Researcher: The target is a MarR family transcriptional regulator from Actinomycetes: MGIVTALVRSTFLVNAVYSESAREHGITMPQGQLLCVLMGRPYGMTELGAVLRLAKSSLTGLVDRTERNGLVRREPDPRDTRAVLVALTPEGKRLAGEFYAETCRRIEQLPAGLDAADRDRLADLLGRVVTDNEVPPVFLDR

The starting binder is a nanobody, numbered sequentially like the target: QVQLQESGGGLVQAGGSLRLSCAASGSLSNNNLVGWYRQAPGKQREFVAISIRDSTIYAGSVKGRFTISRDNAKNTVYLQMNSLEPEDTAVYYCNVLKDDTDYWGQGTQVTVSA

The predicted pose of the binder on its target:
């Protein structure tokens, strides 16, 4: 199998795990991505759109649905009370932690057929590719 | 109702280590999310480490250097901080999520000098 097919099929593999984990936690995959980003800190809408690579209207819809589910809330920006930050609620934080932990556990099992040296080499090579292509921090580094 | 008290902060040179402790006034179980957050001057409070059930989660900037642990029998959460850098300078806050309520400590100052 060549590198192009390996990369393309790897995205299907990882996405399947991510989507299944999200479904089992009662959220969509975009909601899961939103919650994981917000685990780090609250974000303004412009910055959040850049990190998630979402247009403003798509992000607004995502945040609205996630807020209706009780997982995020809008709060005033202390630097400018007319601006808002999006932050996790207590329930959102609990669900984000559980979803992230379970998703990581499943992804870590995918290369179980590789020995430790090959797993480390794969992570190093993929990490170089990700860094060289300036992929945003859409998943917390582990 | 849970009260949290952090201890172990202080001044340390770059490359040094500190161990933070957080005593909880109520019982803790593995189902309680526990964590450490930090806030540098002029910045937002940000995630450092979280422990829930059998899993631990770290911010990328501290992975491999910091270790969260807990001792539920003593109702205490720990943060071992190794290879400290000036960028780690912040007030560190203990966090416990119990009974759908977020509890926070008052924070402990960690200062890392060059």
């Amino acid at each position: 199998m060549g590198i192009v097919t390996a990369l393309v099929r790897s995205t299907f593999l990882v996405n399947a795990v991510y989507s299944e984990s999200a479904r089992e936690h009662g959220i969509t995959m975009p909601q899961g991505q939103l919650l994981c980003v917000l685990m780090g800190r609250p974000y303004g809408m412009t910055e959040l759109g850049a990190v998630l690579r979402l247009a403003k209207s798509s992000l607004t819809g995502l945040v609205d649905r996630t807020e209706r589910n009780g997982l995020v809330r809008r709060e005033p920006d202390p630097r400018d009370t007319r601006a808002v930050l999006v932050a996790l609620t207590p329930e959102g934080k609990r669900l984000a932690g559980e979803f992230y932990a379970e998703t990581c556990r499943r992804i870590e099992q995918l290369p179980a057929g590789l020995d430790a040296a090959d797993r480390d080499r794969l992570a190093d090579l993929l990490g170089r590719v990700v860094t060289d292509n300036e992929v945003p921090p859409v998943f917390l580094d582990r | 109702q849970v009260q949290l008290q952090e201890s172990g902060g202080g001044l340390v040179q770059a490359g040094g280590s500190l161990r933070l402790s957080c005593a909880a006034s109520g019982s803790l179980s593995n189902n309680n999310l526990v964590g450490w957050y930090r806030q540098a001057p002029g910045k937002q409070r940000e995630f450092v480490a979280i422990s829930i059930r059998d899993s631990t989660i770290y911010a990328g900037s501290v992975k491999g250097r910091f270790t969260i642990s807990r001792d539920n029998a003593k109702n205490t959460v720990y943060l071992q901080m190794n290879s400290l850098e000036p960028e780690d300078t912040a007030v560190y806050y203990c966090n416990v999520l119990k009974d759908d309520t977020d509890y926070w400590g008052q924070g402990t100052q960690v200062t890392v000098s060059a």

How does it sit?

Modeller: All structures and binding effects here are predictions, not measurements. The binder's CDR3 meets target P90, K93 and R94, while CDR2 lies along the same helix, reaching target R105. Framework residues Q44, F47 and K63 touch target loops around G40 and D141.

Researcher: Is I52K/Y58Q/L97T predicted to bind worse than this design?

Modeller: Yes, far worse, with no reliable pose. Binder I52 packed against target E98, and binder L97 against target P90 and R94. Polar replacements may sacrifice that packing.

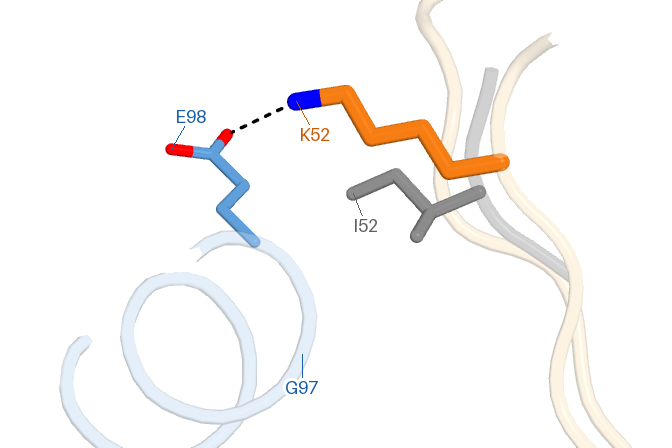
I52K near target G97 and E98, with the old side chain gray, the new orange and target residues blue. The close-ups each come from a single predicted structure, whose polar contacts are dashed; the text follows the consensus of the predictions, so the two can differ.

Researcher: Does I50L/I52A/N95G weaken or strengthen predicted binding?

Modeller: It weakens it greatly, leaving the placement uncertain. Alanine shortens the side chain against target E98, and glycine cannot make binder N95's hydrogen bond to target K93. Either could matter.

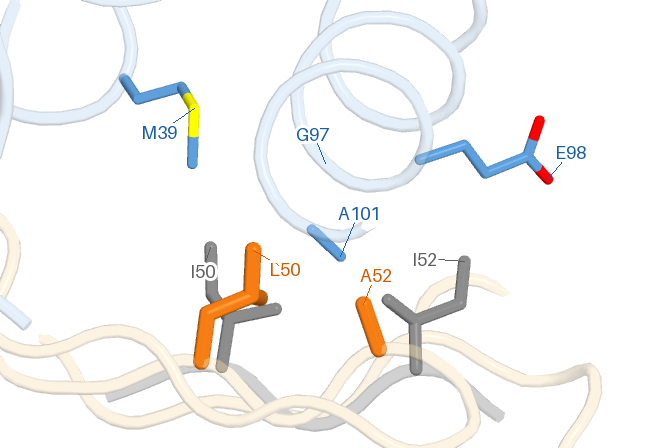
I52A and I50L with target M39, G97, E98 and A101.

Researcher: Pick the word for Y58F/A59L/L97Y's predicted binding: stronger or weaker?

Modeller: Much weaker. Yet binder Y97 keeps leucine's packing and hydrogen-bonds to target E91, while binder F58 gains a backbone bond to target D141. Binder L59 loses only a marginal contact, so the contacts don't explain the drop.

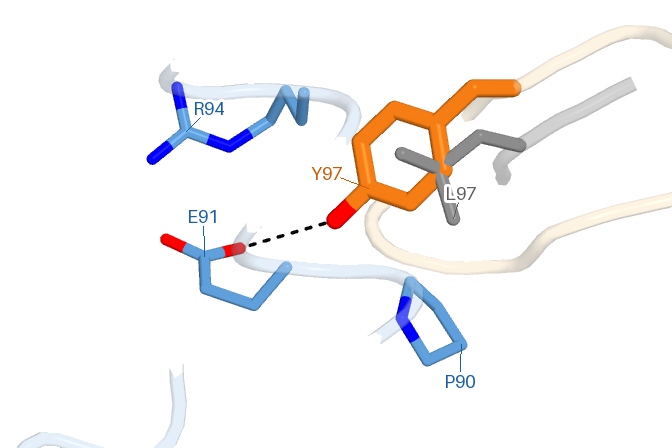
L97Y with target P90, E91 and R94.

Researcher: Might S55R/Y58F/D102N be expected to bind more poorly?

Modeller: Yes, much more poorly, with no dependable pose. Asparagine lacks the charge that paired binder D102 with target K93, and arginine may repel target R105, formerly binder S55's hydrogen-bond partner.

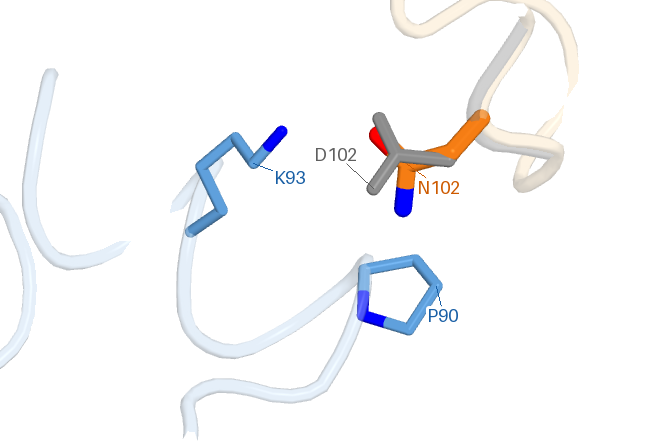
D102N laid onto the earlier pose, with target P90 and K93.

Researcher: Is N32D/L33I/T101V predicted to bind worse?

Modeller: No, about the same. Binder position 33 shifts its packing from target K93 to R94, and the other two make no lasting contact before or after. The starting design remains the current lead.

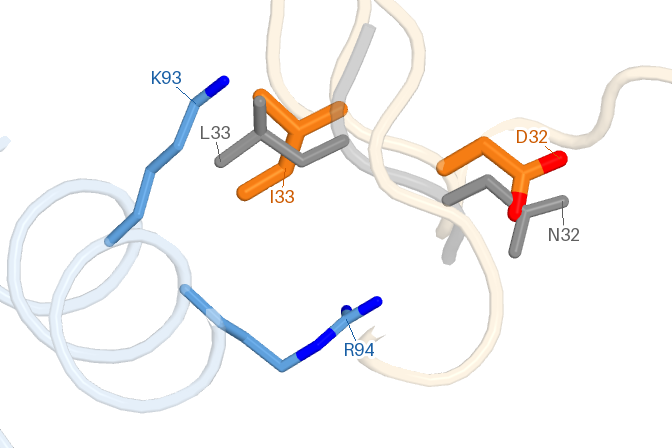
L33I and N32D with target K93 and R94.

Researcher: Does I50L/D100G/D102G weaken or strengthen modelled binding?

Modeller: It weakens it sharply, and no clear pose emerges. Binder D100 no longer brings a like charge toward target E91, but the salt bridge to target K93 is forfeited. Two glycines may also loosen CDR3.

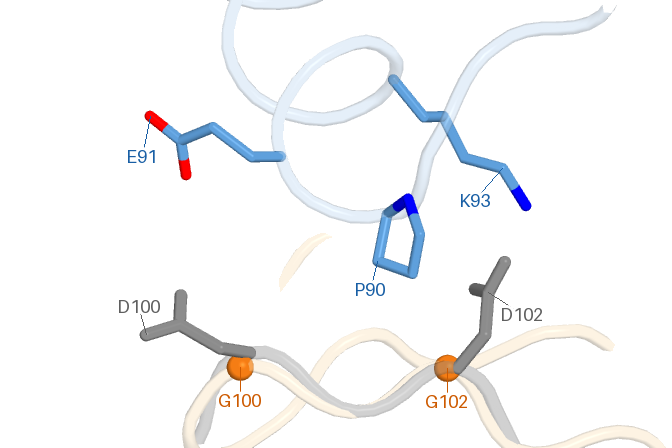
D100G and D102G laid onto the earlier pose, with target P90, E91 and K93.

Researcher: Is predicted binding stronger or weaker with L33I/L97E/D100E?

Modeller: Weaker. Binder I33 again packs against target R94, and binder E100 just grazes target P90. Binder E97 trades leucine's packing for a salt bridge to target R94, possibly a poor exchange.

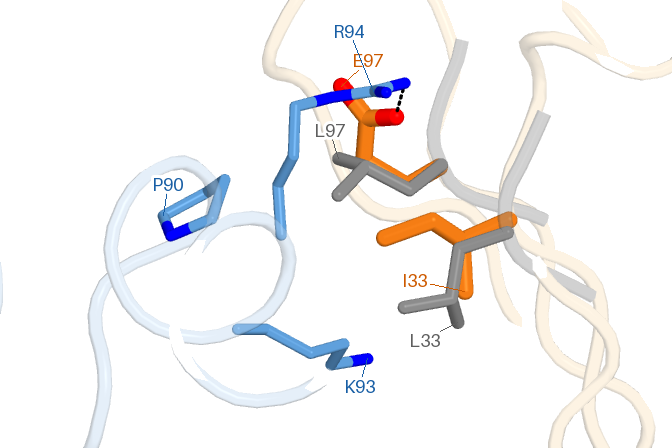
L97E and L33I with target P90, K93 and R94.

Researcher: Might N31D/I57F/T101V be expected to bind more poorly?

Modeller: No, it should bind better, and it becomes the current lead. Binder I57 touched target M39, G97 and Y100; phenylalanine reaches target Y100, A101, C104, L140 and R142. Binder Y58 also gains a backbone bond to target D141. The ring plausibly fills this largely hydrophobic pocket better, and the other substitutions make no steady contact, though this step doesn't isolate it.

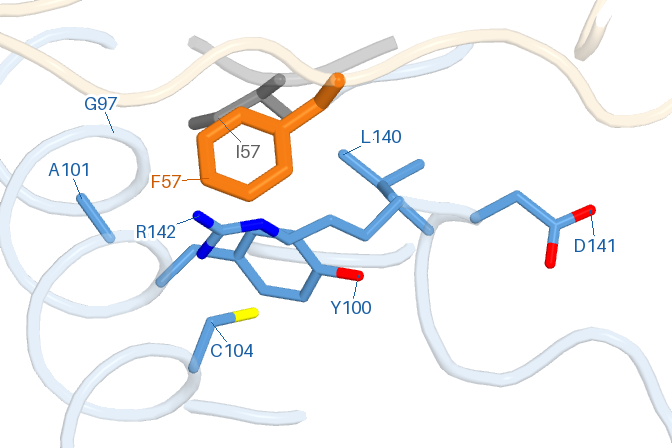
I57F with target Y100, A101, C104, L140 and R142.

Researcher: Is L97Y/D100G/D102T predicted to bind worse than the current lead?

Modeller: Yes, far worse, without a trustworthy pose. In the current lead, binder D100 pairs with target R94 and binder D102 with target K93. Losing both charges may unseat CDR3, and the bulkier tyrosine could contribute.

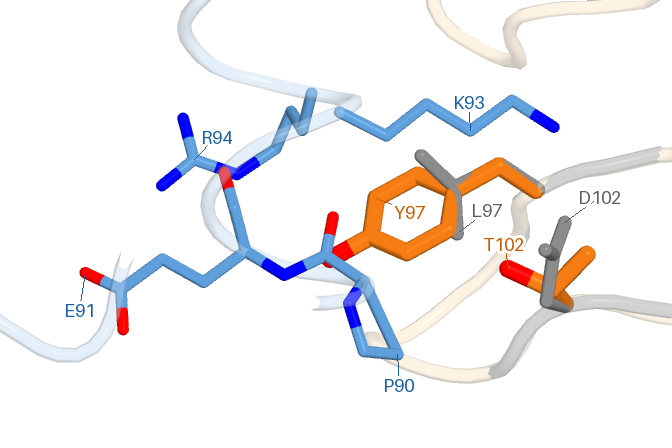
L97Y and D102T laid onto the earlier pose, with target P90, K93 and R94.

Researcher: Does Y58L/L97Q/D100Q weaken or strengthen computed binding?

Modeller: It weakens it greatly, leaving the pose unresolved. The glutamines replace a hydrophobic contact and a charge partner for target R94. Leucine could in principle keep binder Y58's backbone bond, so its role is unclear.

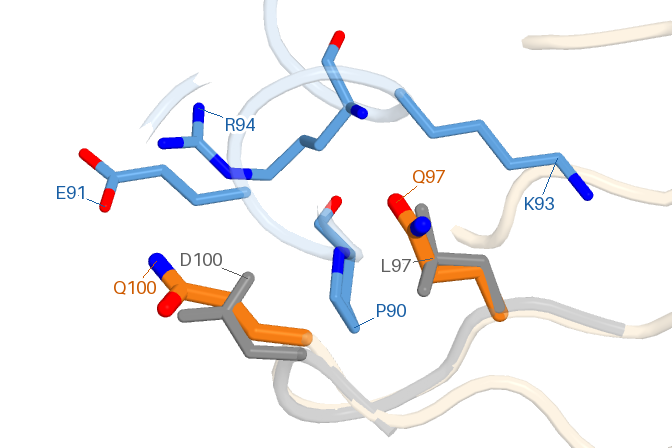
L97Q and D100Q laid onto the earlier pose, with target P90, K93 and R94.

Researcher: Which describes I52W/F57N/L97Y's predicted binding, stronger or weaker?

Modeller: Far weaker, with no convincing placement. Small, polar asparagine probably underfills the pocket by target Y100, while the new rings may crowd target G97 and P90.

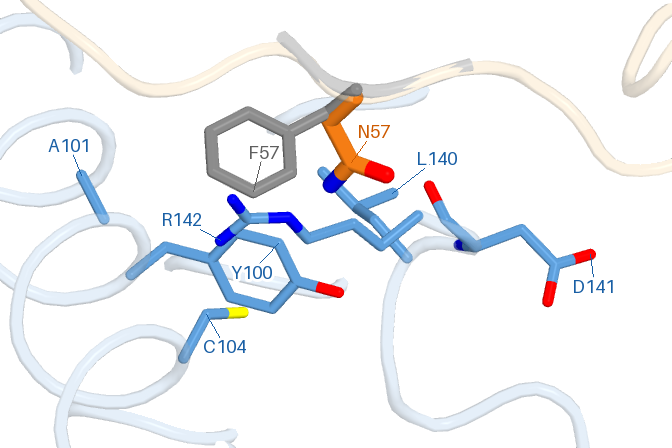
F57N laid onto the earlier pose, with target Y100, A101, C104 and L140.

Researcher: Might L33M/L97I/D100E be expected to bind more poorly?

Modeller: Yes, poorer binding is expected. Binder M33 packs against target K93, but binder Y37 and N95 lose their hydrogen bonds to that lysine. Binder I97 and E100 both lose target R94, and the glutamate sits near like-charged target E91. Even conservative substitutions seem to disturb this region.

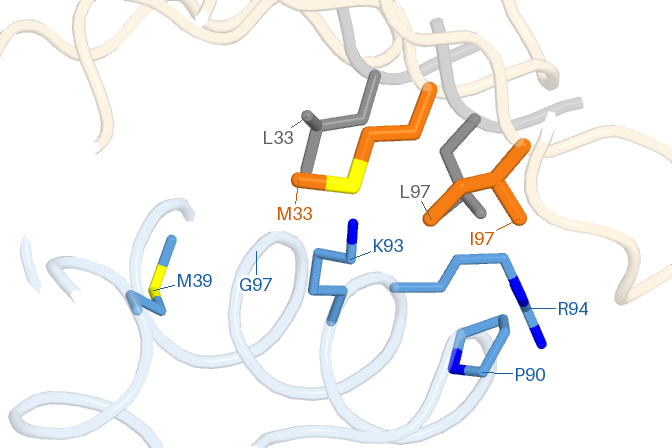
L97I and L33M with target P90, K93 and R94.

Researcher: Is I50L/T56S/F57Y predicted to bind worse than the current lead?

Modeller: Yes, it is worse. Binder positions 50 and 56 stay peripheral, while Y57 loses target L140 and binder S55 loses target A101. The added hydroxyl may suit the hydrophobic pocket poorly.

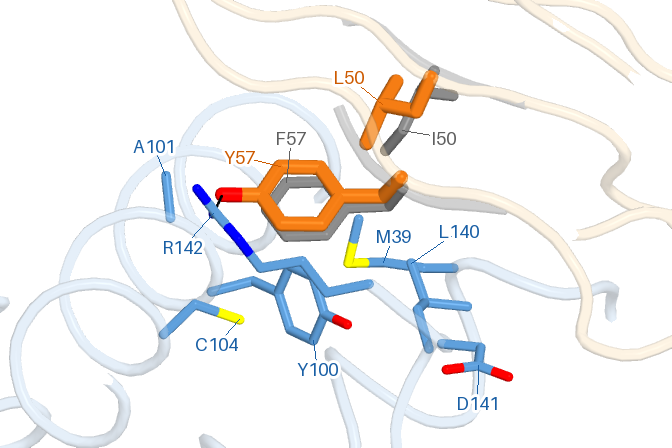
F57Y and I50L with target M39, Y100, A101 and L140.

Researcher: Does S55R/D100G/D102I weaken or strengthen predicted binding?

Modeller: It weakens it severely, and no reliable pose remains. Both CDR3 salt bridges lose their acids, and arginine adds positive charge near target R105, probably compounding the loss.

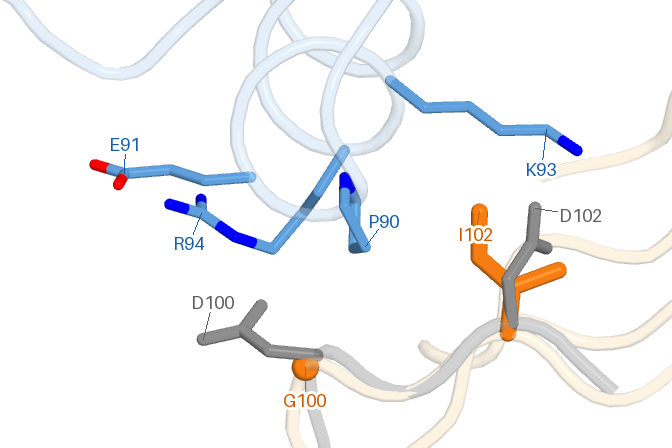
D100G and D102I laid onto the earlier pose, with target K93 and R94.

Researcher: Stronger or weaker predicted binding for I50Y/T56W/N95E?

Modeller: Weaker. Binder Y50 gains packing against target M39, G97 and L140, W56 stays peripheral, and E95 turns a hydrogen bond with target K93 into a salt bridge. Binder Y37 switches from that lysine to target M39's backbone. These contacts don't readily explain the decline.

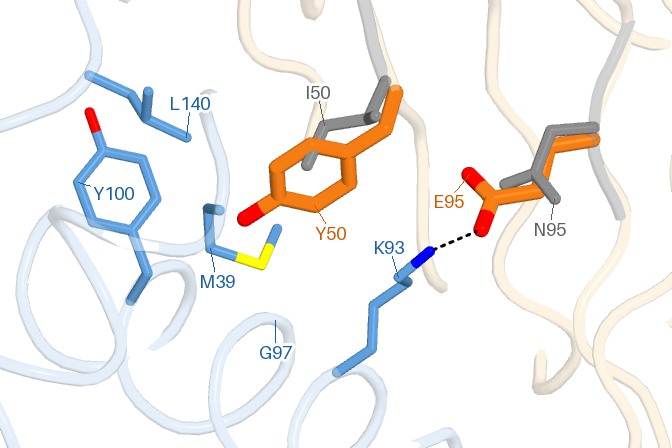
I50Y and N95E with target M39, K93, G97 and L140.

Researcher: Might S55Y/D100S/D102W be expected to bind more poorly?

Modeller: Yes, far more poorly, with an uncertain pose. Target K93 and R94 again lose their acidic partners, and tyrosine may be too bulky where binder S55 met target A101.

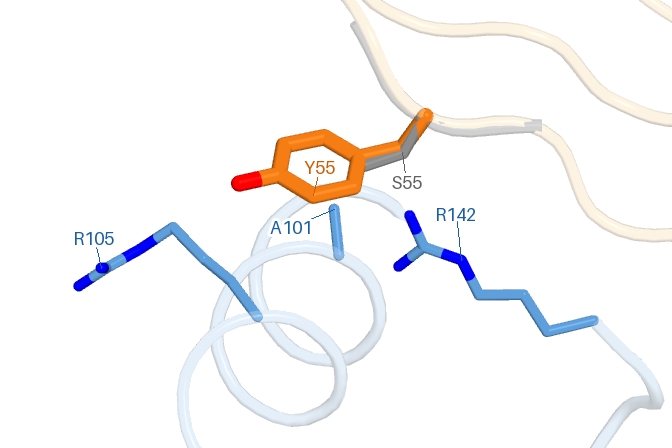
S55Y laid onto the earlier pose, with target A101, R105 and R142.

Researcher: Is N32D/L33F/S55D predicted to bind worse than the current lead?

Modeller: No, far better, and it takes over as the current lead. Binder D55 keeps serine's packing against target A101 and adds salt bridges to target R105 and R142. Binder L33 only brushed the target, whereas F33 packs against target R94, G97 and E98. Binder D31 gains a backbone hydrogen bond to target R94, while D32 makes no steady contact. Charge matching and fuller packing may both help, but their shares can't be separated.

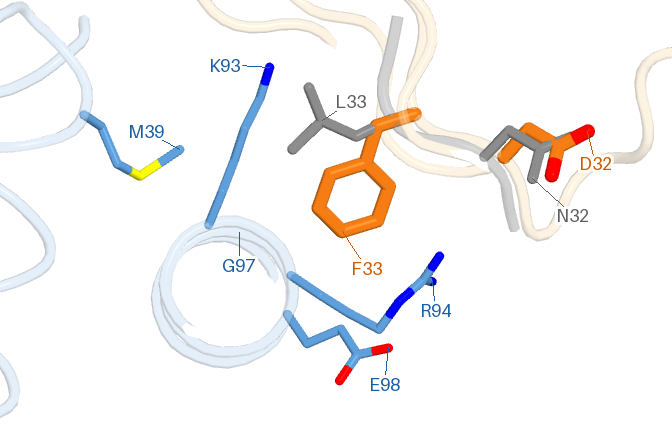
L33F and N32D with target K93, R94, G97 and E98.

Researcher: Which design is best overall?

Modeller: That one, carrying N31D/N32D/L33F/S55D/I57F/T101V. It has a confidently modelled interface and is predicted to bind far better than the start: QVQLQESGGGLVQAGGSLRLSCAASGSLSNDDFVGWYRQAPGKQREFVAISIRDDTFYAGSVKGRFTISRDNAKNTVYLQMNSLEPEDTAVYYCNVLKDDVDYWGQGTQVTVSA

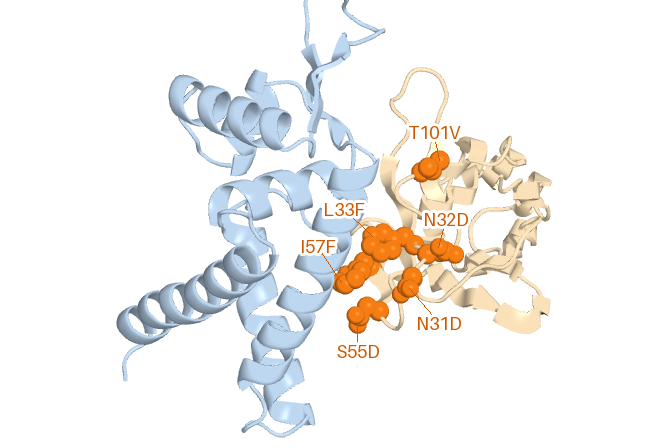
The whole final complex, target pale blue and binder pale orange, with side chains that differ from the start as orange spheres.

Researcher: What does this target want from a binder?

Modeller: The predictions favor acids facing its basic residues: binder D55 for target R105 and R142, binder D100 for target R94, and binder D102 for target K93. They favor phenylalanine at binder 57, in the pocket by target Y100 and L140, and at 33, against the helix. Binder I52 and L97 retain their aliphatic packing, Y37 and N95 hydrogen-bond to target K93, and F47 and Y58 hold the target's loops through backbone bonds.

Since substitutions come in groups, the cautions are inferences. The predictions argue against removing CDR3's aspartates, replacing binder I52 or L97, putting a polar group at 57, or placing a bulky or positive side chain at 55.